# Nanobody variants against a Chloroflexota enoyl-CoA hydratase/isomerase

The target was an enoyl-CoA hydratase/isomerase family protein from Chloroflexota. The site was a mostly helical surface, formed largely by residues near the C-terminus.

Target sequence: MKNLLDNPQTLLIDIQGYVAYITLHRPQAKNAMNYAMIGELFDVFTALKSRPEIRAVVLSGAEGTFCAGGDIKEMRTSPVPASESACNLDAMLQAVNEAPQIVIAKIEGAALGGGLGLVCVSDVAISSETALFGLPEVRLGIAPSFISPYVLARIGLTRSRELMLTGRRFKGAEALNYGLVHQCCPADELDNAVAAVLADIQQCAPGAIAAIKALIFEVADKPPEVTLAYRADLLNALRAGEEAQEGMQSFSQKRPPKWSLKDES

Starting nanobody (VHH): QVQLQESGGGLVQAGGSLRLSCAASGYTFSLYDMAWYRQAPGKEREFVAAINSKGNAIYADSVKGRFTISRDNAKNTVYLQMNSLKPEDTAVYYCAAFRILRGKLYSYWGQGTQVTVSS

The predicted pose of the binder on its target:
């Protein structure tokens, strides 16, 4: 199976069946996002758009930390203009957010600043109880500018104000309570929790997953009457397609649909 | 942009036949799932038949065995052969083209063609 990126410098990429495991791999910097990592994530998620055989992505960090935020040393010393690097971060976050695959974040150690932003663009986030979260930009005299729309959408206005304006840190139980993550468990149970989500995804039509993600974004901030035609046309398109024909036929025949069977190749 | 033009409608007596055509232009026809819908006066638009890009067809229960959908990718045309027509088949028939690409929906509708089945 062709890889998603040639010679990645900041990521480990392992494709097993329909799952792409993407590991942030700058452990000496606690997987802080530098310019190279942002670019590689953008390239990987761009490549994923044309890889429909990949149905799920699992994001994690190497050596016990998800992502400690932006690379402060690079930010202070880089010759690249802030506007250019900020445009790349926004494009990467959008590519992850809109990926046609389901994106699972497996979080331990820390997810801070830009790393918390990456959690906000995942579809399912699973955290250890001891993982540390926060938006520390205010404590550095800067702002979480490009992650801010995703943070607001994820945890709401009032919690975003409290966390962005204080920079305070919080752990997995609070992250679960705030809606930042969907599950919180001991660190040694994270792999089993991810496997349970992957088992659910096995039962889901891949084209329907992609269409539902687009539907969610199309309707989230609009009155129902504005989206009625889109919602009707989407349902009509899905009913006419091959997946819905298989799904409904398999249900009537009391058999599993083809996409839920394990790949034997 | 995909443009769809229906033709072949008209007046027919019960038990008769009509063949509707829908010509597509402005895009690669072979990538789209094609469908026929109909709308009688005062009623909601209802599904009639669809044919996916691989040629597999599905039908509403009310038309199974009487209607056949087909496509000719070389002519960028989808057809609806309607046999054993009944007065309740009277409606405006619409051609539709659907594609979902990387989750994004692309949908196009024709202007419709009138079918009237007299008793």
């Amino acid at each position: 199976m062709k890889n998603l990126l040639d010679n990645p410098q900041t990521l480990l990429i392992d494709i097993q069946g329909y799952v792409a495991y993407i590991t942030l791999h700058r452990p000496q910097a606690k997987n802080a996002m530098n310019y190279a990592m942002i670019g590689e994530l953008f390239d990987v998620f761009t490549a994923l758009k044309s890889r429909p055989e990949i149905r799920a992505v699992v994001l994690s960090g190497a050596e016990g930390t998800f992502c400690a935020g932006g690379d402060i040393k690079e930010m202070r010393t880089s010759p690249v203009p802030a506007s250019e690097s900020a445009c790349n971060l926004d494009a990467m976050l959008q590519a992850v957010n809109e990926a046609p695959q389901i994106v699972i974040a497996k979080i331990e150690g820390a997810a801070l600043g830009g790393g918390l932003g990456l959690v906000c663009v995942s579809d399912v986030a699973i955290s250890s109880e001891t993982a540390l979260f926060g938006l520390p930009e205010v404590r550095l005299g800067i702002a979480p500018s490009f992650i801010s729309p995703y943070v607001l959408a994820r945890i709401g206005l009032t919690r975003s104000r409290e966390l962005m304006l204080t920079g305070r840190r919080f752990k997995g139980a609070e992250a679960l309570n705030y809606g930042l993550v969907h599950q919180c468990c001991p660190a040694d149970e994270l792999d089993n929790a991810v496997a349970a989500v992957l088992a659910d995804i096995q039962q889901c039509a891949p084209g329907a997953i992609a269409a539902i993600k687009a539907l969610i974004f199309e309707v989230a901030d609009k009155p129902p009457e504005v989206t009625l035609a889109y919602r009707a046309d989407l349902l009509n398109a899905l009913r006419a397609g091959e997946e819905a024909q298989e799904g409904m036929q398999s249900f009537s025949q009391k058999r599993p649909p083809k996409w839920s069977l394990k790949d034997e190749s | 942009q995909v443009q769809l033009q229906e033709s072949g409608g008209g007046l027919v007596q019960a038990g008769g036949s009509l063949r509707l055509s829908c010509a597509a232009s402005g895009y690669t026809f072979s990538l789209y799932d094609m469908a026929w819908y109909r709308q009688a006066p005062g009623k909601e638009r209802e599904f009639v038949a669809a044919i996916n890009s691989k040629g597999n067809a599905i039908y509403a229960d009310s038309v199974k065995g009487r209607f056949t959908i087909s496509r000719d990718n070389a002519k960028n045309t989808v057809y609806l052969q309607m046999n054993s027509l009944k007065p309740e088949d009277t409606a405006v028939y619409y051609c539709a083209a659907f594609r979902i690409l990387r989750g994004k929906l692309y949908s196009y509708w024709g202007q419709g063609t009138q079918v009237t089945v007299s008793s």

Numbering runs sequentially along each chain and follows no antibody scheme. Every structure and every effect on binding here was a computational prediction, and none was measured. Each trial applied one or more swaps to the best design so far, called the reference.

In the starting model, the binder's CDR2 lay against the target from Arg239 to Gln245. CDR3 covered the target helix from Tyr230 to Leu238 and reached target Ala211 and Lys49, while framework residues met target Asp233, Asn236 and Arg239.

## CDR2 and the tip of CDR3

Trial 1 was Asn52Thr, and against the target this variant was predicted to perform far better than the starting design. Binder Asn52 had only grazed target Ala240, Glu242 and Gln245. Threonine settled against target Gly241 and Glu242 and hydrogen-bonded to the glutamate. Binder Asn56 also gained packing and a hydrogen bond there, while binder Lys54 lost its salt bridge to it. The compact hydroxyl side chain may have let CDR2 fit more closely around target Glu242, outweighing the lost charge pair. This variant became the reference.

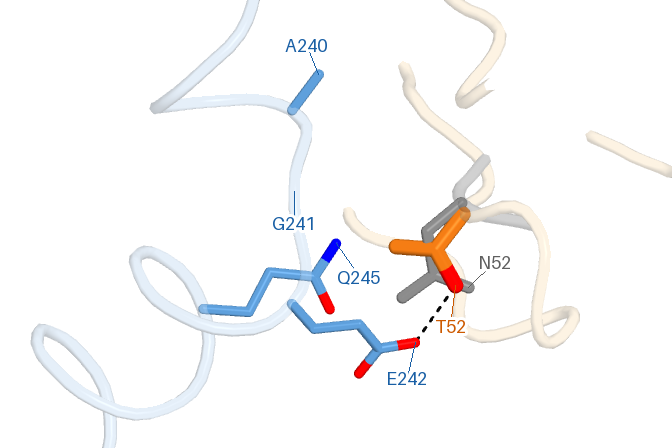
Asn52Thr beside target Ala240, Gly241, Glu242 and Gln245, with the old side chain gray, the new one orange and target residues blue. These views use one predicted model apiece and draw its polar contacts as dashes; the text counts only contacts that most of the models share.

In trial 2, swapping in Lys54Ala + Gly103Asp was expected to leave the nanobody a far weaker binder. Binder Lys54 had rested on target Glu242, and binder Gly103 had skimmed target Ala210, Ala211 and Ala214. The variant could not be placed reliably on the target. A charged aspartate may fit poorly against those alanines, but the loss of the lysine could also have mattered. Neither swap was kept.

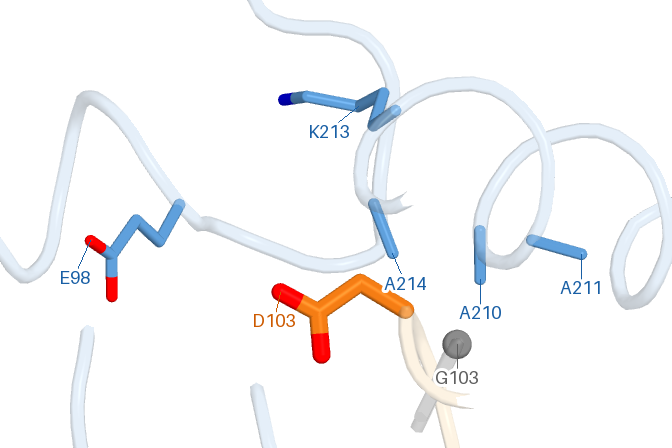
Gly103Asp, laid onto the reference pose, near target Glu98, Ala210, Ala211, Lys213 and Ala214.

Under Ala50Val + Arg102Lys, in trial 3, predicted affinity fell steeply. Binder Ala50 had sat against target Ala240, while binder Arg102 had lain along target Lys49 and hydrogen-bonded to its backbone. No dependable pose emerged for the variant. Valine's extra bulk could have crowded the contact between the alanines, although its effect could not be separated from the lysine's. The reference stood.

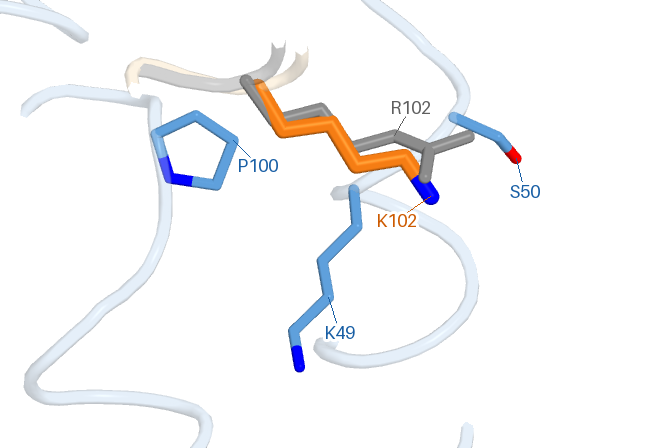
Arg102Lys with target Lys49, Ser50 and Pro100.

## CDR1 and the flanks of CDR3

Trial 4 checked Asp33Tyr + Phe98Thr in silico, and the pair looked like a major downgrade. Binder Asp33 had made only glancing contact with target Ala240 and Gly241, whereas binder Phe98 had packed against target Asn236 and Ala237. The variant's binding position was uncertain. Removing an aromatic ring from the helix face, adding one where room may be scarce, or both could have been responsible. Both swaps were dropped.

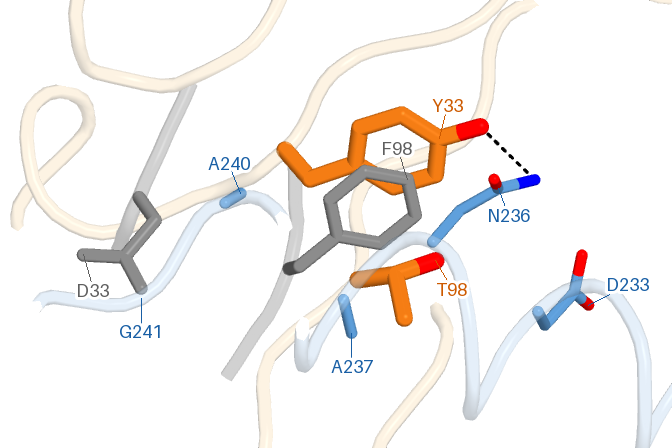
Asp33Tyr + Phe98Thr with target Asp233, Asn236, Ala237, Ala240 and Gly241.

The Asp33Asn variant of trial 5 was predicted to perform on par with the reference. Asparagine brushed target Ala240 and Gly241 just as aspartate had. The two are similar in size and shape, so the negative charge seemed to matter little at this position. The reference retained Asp33.

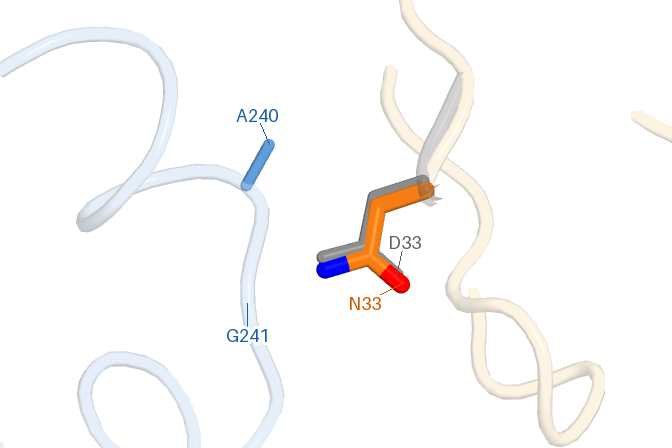
Asp33Asn next to target Ala240 and Gly241.

Swapping in Phe98Met + Arg102Tyr in trial 6 left a much weaker predicted binder. Methionine touched target Asp233 in place of Asn236 and Ala237. Tyrosine stayed against target Lys49 but lacked the backbone hydrogen bond. Other contacts shifted too: binder Ala50 came off target Ala240, and binder Lys54 regained its salt bridge to target Glu242. A flexible methionine may have seated the helix less well than the flat ring had, but neither swap was tested alone. The pair was set aside.

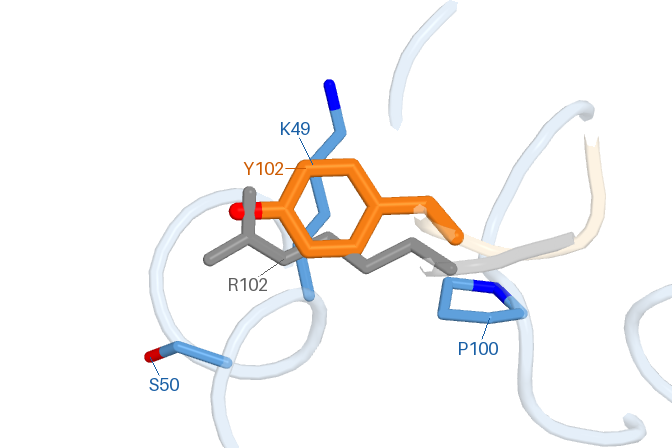
Arg102Tyr alongside target Lys49, Ser50 and Pro100.

With Ser107Glu, in trial 7, computed affinity dropped sharply. Binder Ser107 had packed against target Asp233 and hydrogen-bonded to it, and the variant had no convincing pose. Glutamate replaced a small hydrogen-bond donor with a longer, negatively charged side chain, which the aspartate probably repelled. Serine stayed.

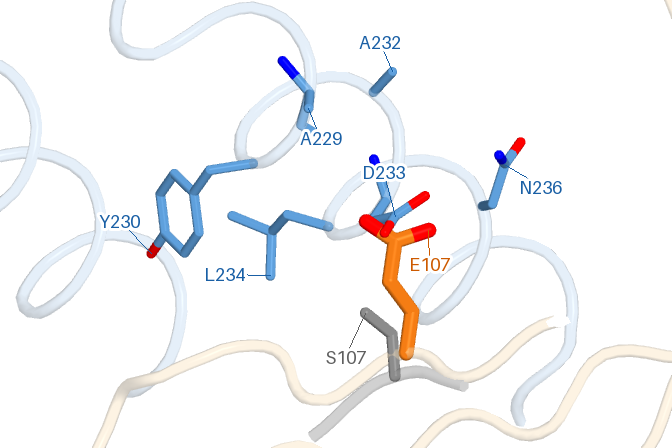
Ser107Glu, overlaid on the reference pose, near target Tyr230, Asp233, Leu234 and Asn236.

## The CDR3 loop and the edge of CDR2

Checked in silico in trial 8, Arg102Ala looked like an upgrade. The binder gave up both its packing and its hydrogen bond at target Lys49, and alanine rested on target Pro100 instead. The arginine's contacts were evidently dispensable. A methyl group against the proline ring may have offered nonpolar contact without the cost of ordering a long, charged side chain. Arg102Ala joined Asn52Thr in the reference.

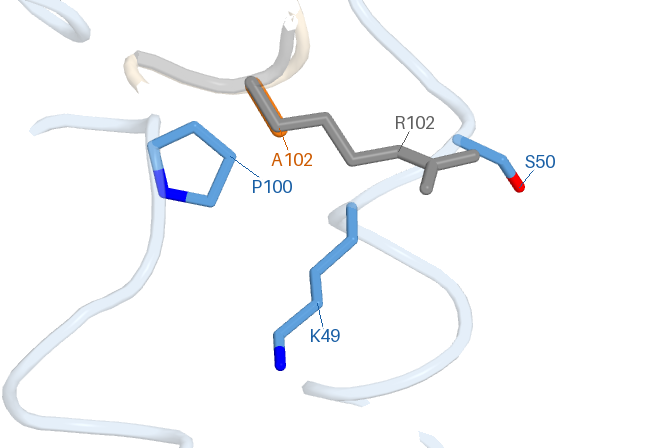
Arg102Ala near target Lys49, Ser50 and Pro100.

In trial 9, the Ile58Met + Leu101Asp variant was predicted to outperform the reference. In that reference, binder Ile58 had packed only on target Gln245, whereas methionine also reached target Arg239 and Ala240. Binder position 101 had no consistent target contact as either leucine or aspartate. The reach of the unbranched methionine was a plausible explanation, but an indirect effect of Asp101 on CDR3 could not be excluded. Both swaps were carried forward.

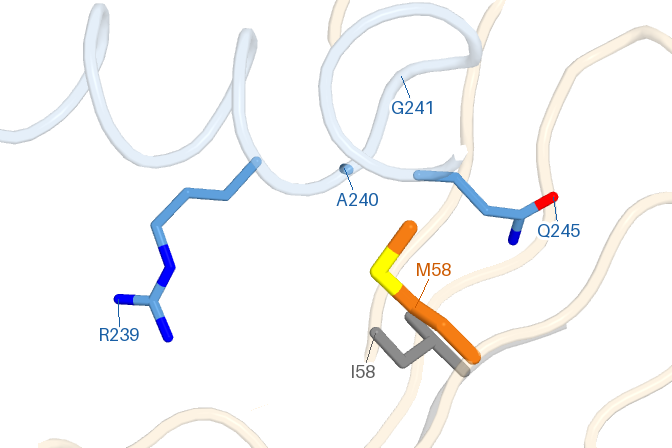
Ile58Met with target Arg239, Ala240, Gly241 and Gln245.

Trial 10 swapped in Leu105Ile, which was predicted to make the nanobody a far weaker binder. Leucine had spanned target Tyr230, Asp233 and Leu234. Isoleucine lost the contact with Asp233, and binder Trp109 lost its hydrogen bond to the same residue. Gains elsewhere, including a hydrogen bond from binder Tyr37 to target Asn236, did not compensate. Branching closer to the backbone probably disturbed the fit along the helix, even at equal volume. Leucine was retained.

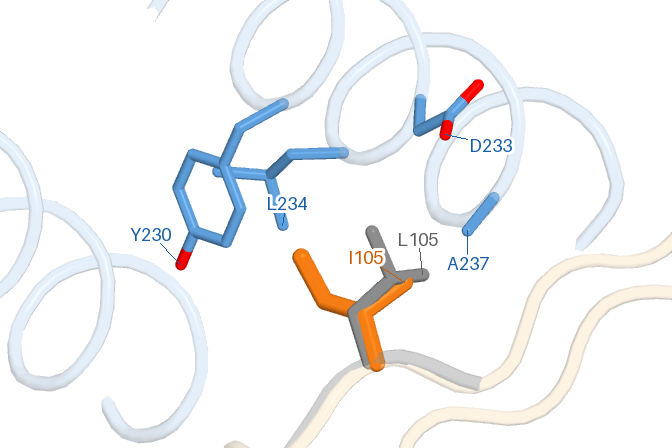
Leu105Ile with target Tyr230, Asp233, Leu234 and Ala237.

Under Ile100Phe, in trial 11, modelled affinity went down by a wide margin. Binder Ile100 had nestled among target Ala211, Ala237 and Leu238. Phenylalanine lay across target Ala210, Ala211, Ala214 and Leu234 instead, and binder Ala102 lost touch with target Pro100. Despite some new framework contacts, the ring appeared too large for the original niche and may have displaced the loop. The swap was not kept.

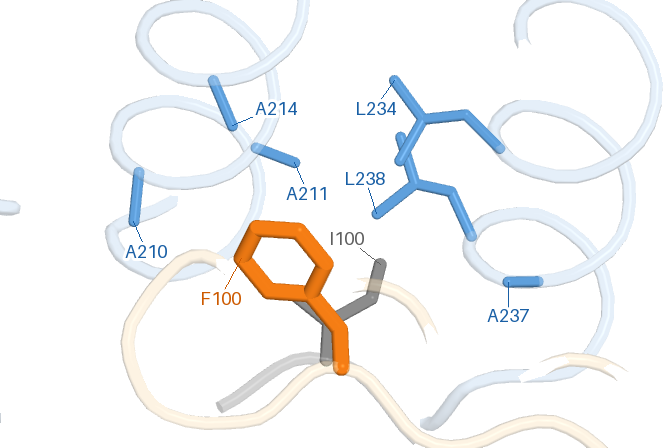
Ile100Phe among target Ala210, Ala211, Ala214, Leu234, Ala237 and Leu238.

## Around target Asp233, Glu242 and Gln245

Trial 12 checked Met58Leu + Ser107His in silico, and it looked like a downgrade. Leucine kept the contact with target Gln245 but no longer reached target Arg239 or Ala240. Histidine preserved serine's packing and hydrogen bond at target Asp233, and binder Trp109 added packing there. The shorter reach at binder position 58 could explain the result, though histidine's bulk may also have carried a cost. The reference was unchanged.

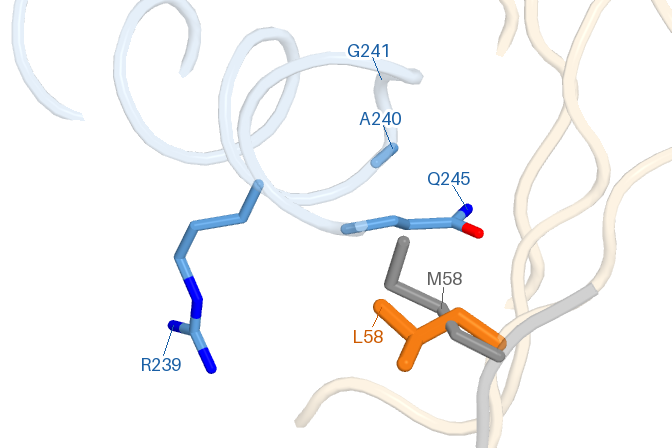
Met58Leu beside target Arg239, Ala240, Gly241 and Gln245.

The Asn56Ser + Lys104Pro variant of trial 13 was predicted to perform far worse than the reference. Binder Asn56 had packed against target Glu242 and hydrogen-bonded to it, while binder Lys104 had made no lasting target contact. The variant could not be positioned with confidence. Serine may have been too short to reach the glutamate, or proline may have distorted the CDR3 backbone. Neither swap went forward.

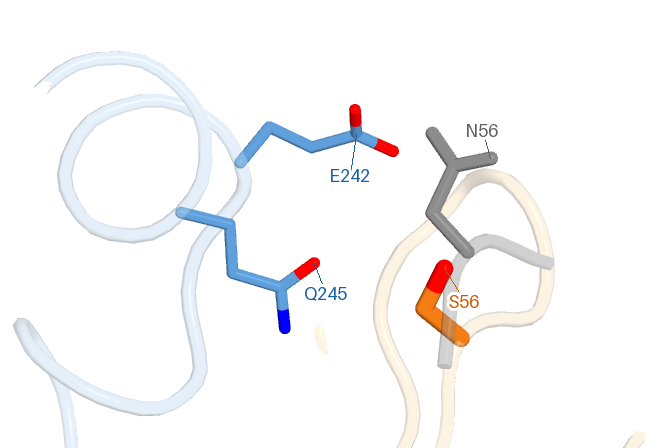
Asn56Ser with target Glu242 and Gln245.

In trial 14, swapping in Ala57Pro was expected to leave an about equally good binder. Both residues hydrogen-bonded to target Gln245 through their backbone, so the contact apparently depended little on the side chain and tolerated proline's ring. The reference kept Ala57.

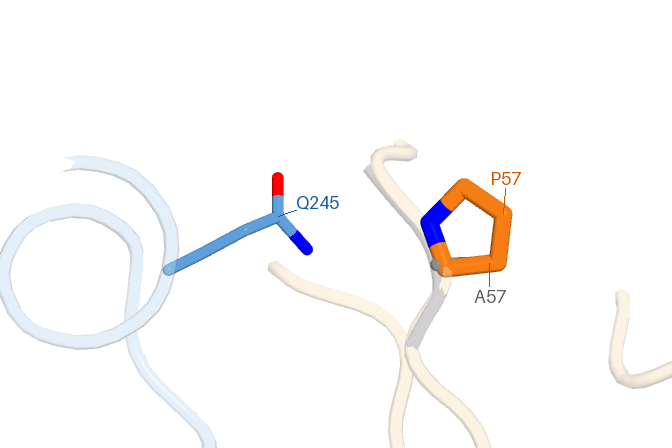
Ala57Pro next to target Gln245.

## The whole interface

The best design was the one from trial 9, carrying Asn52Thr + Ile58Met + Leu101Asp + Arg102Ala. It was predicted to bind far better than the start, and its interface was modelled with confidence.

Final sequence: QVQLQESGGGLVQAGGSLRLSCAASGYTFSLYDMAWYRQAPGKEREFVAAITSKGNAMYADSVKGRFTISRDNAKNTVYLQMNSLKPEDTAVYYCAAFRIDAGKLYSYWGQGTQVTVSS

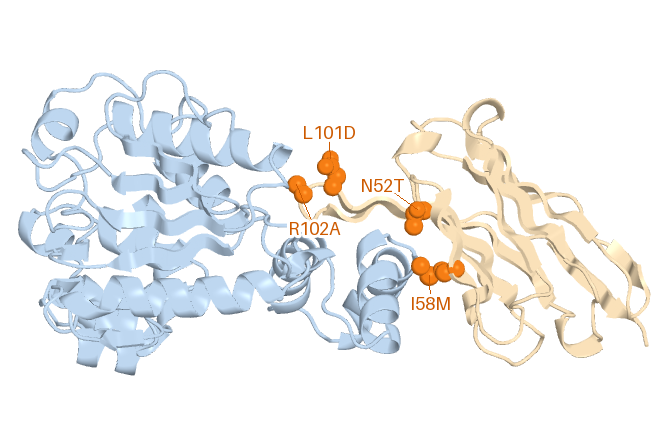
The final complex, with the target pale blue, the binder pale orange and side chains that differ from the start as orange spheres.

In CDR2, the predictions favored compact hydrogen-bonding residues, binder Thr52 and Asn56, around target Glu242. The best design also had a small Ala50 against target Ala240 and a long, flexible Met58 across target Arg239, Ala240 and Gln245. The evidence for binder positions 50, 56 and 58 came only from paired swaps.

In CDR3, they favored closely fitting nonpolar side chains: binder Ile100 among target Ala211, Ala237 and Leu238, binder Leu105 along target Tyr230, Asp233 and Leu234, and a small Ala102 against target Pro100. Binder Phe98, also changed only in pairs, covered target Asn236 and Ala237. Binder Ser107 and framework Trp109 supplied neutral hydrogen-bond donors to target Asp233.

The predictions argued against an aromatic ring at binder position 100, branching near the backbone at 105 and a negative charge at 107. Less certainly, they warned against added bulk at 33 or 50, aspartate at 103 and proline at 104.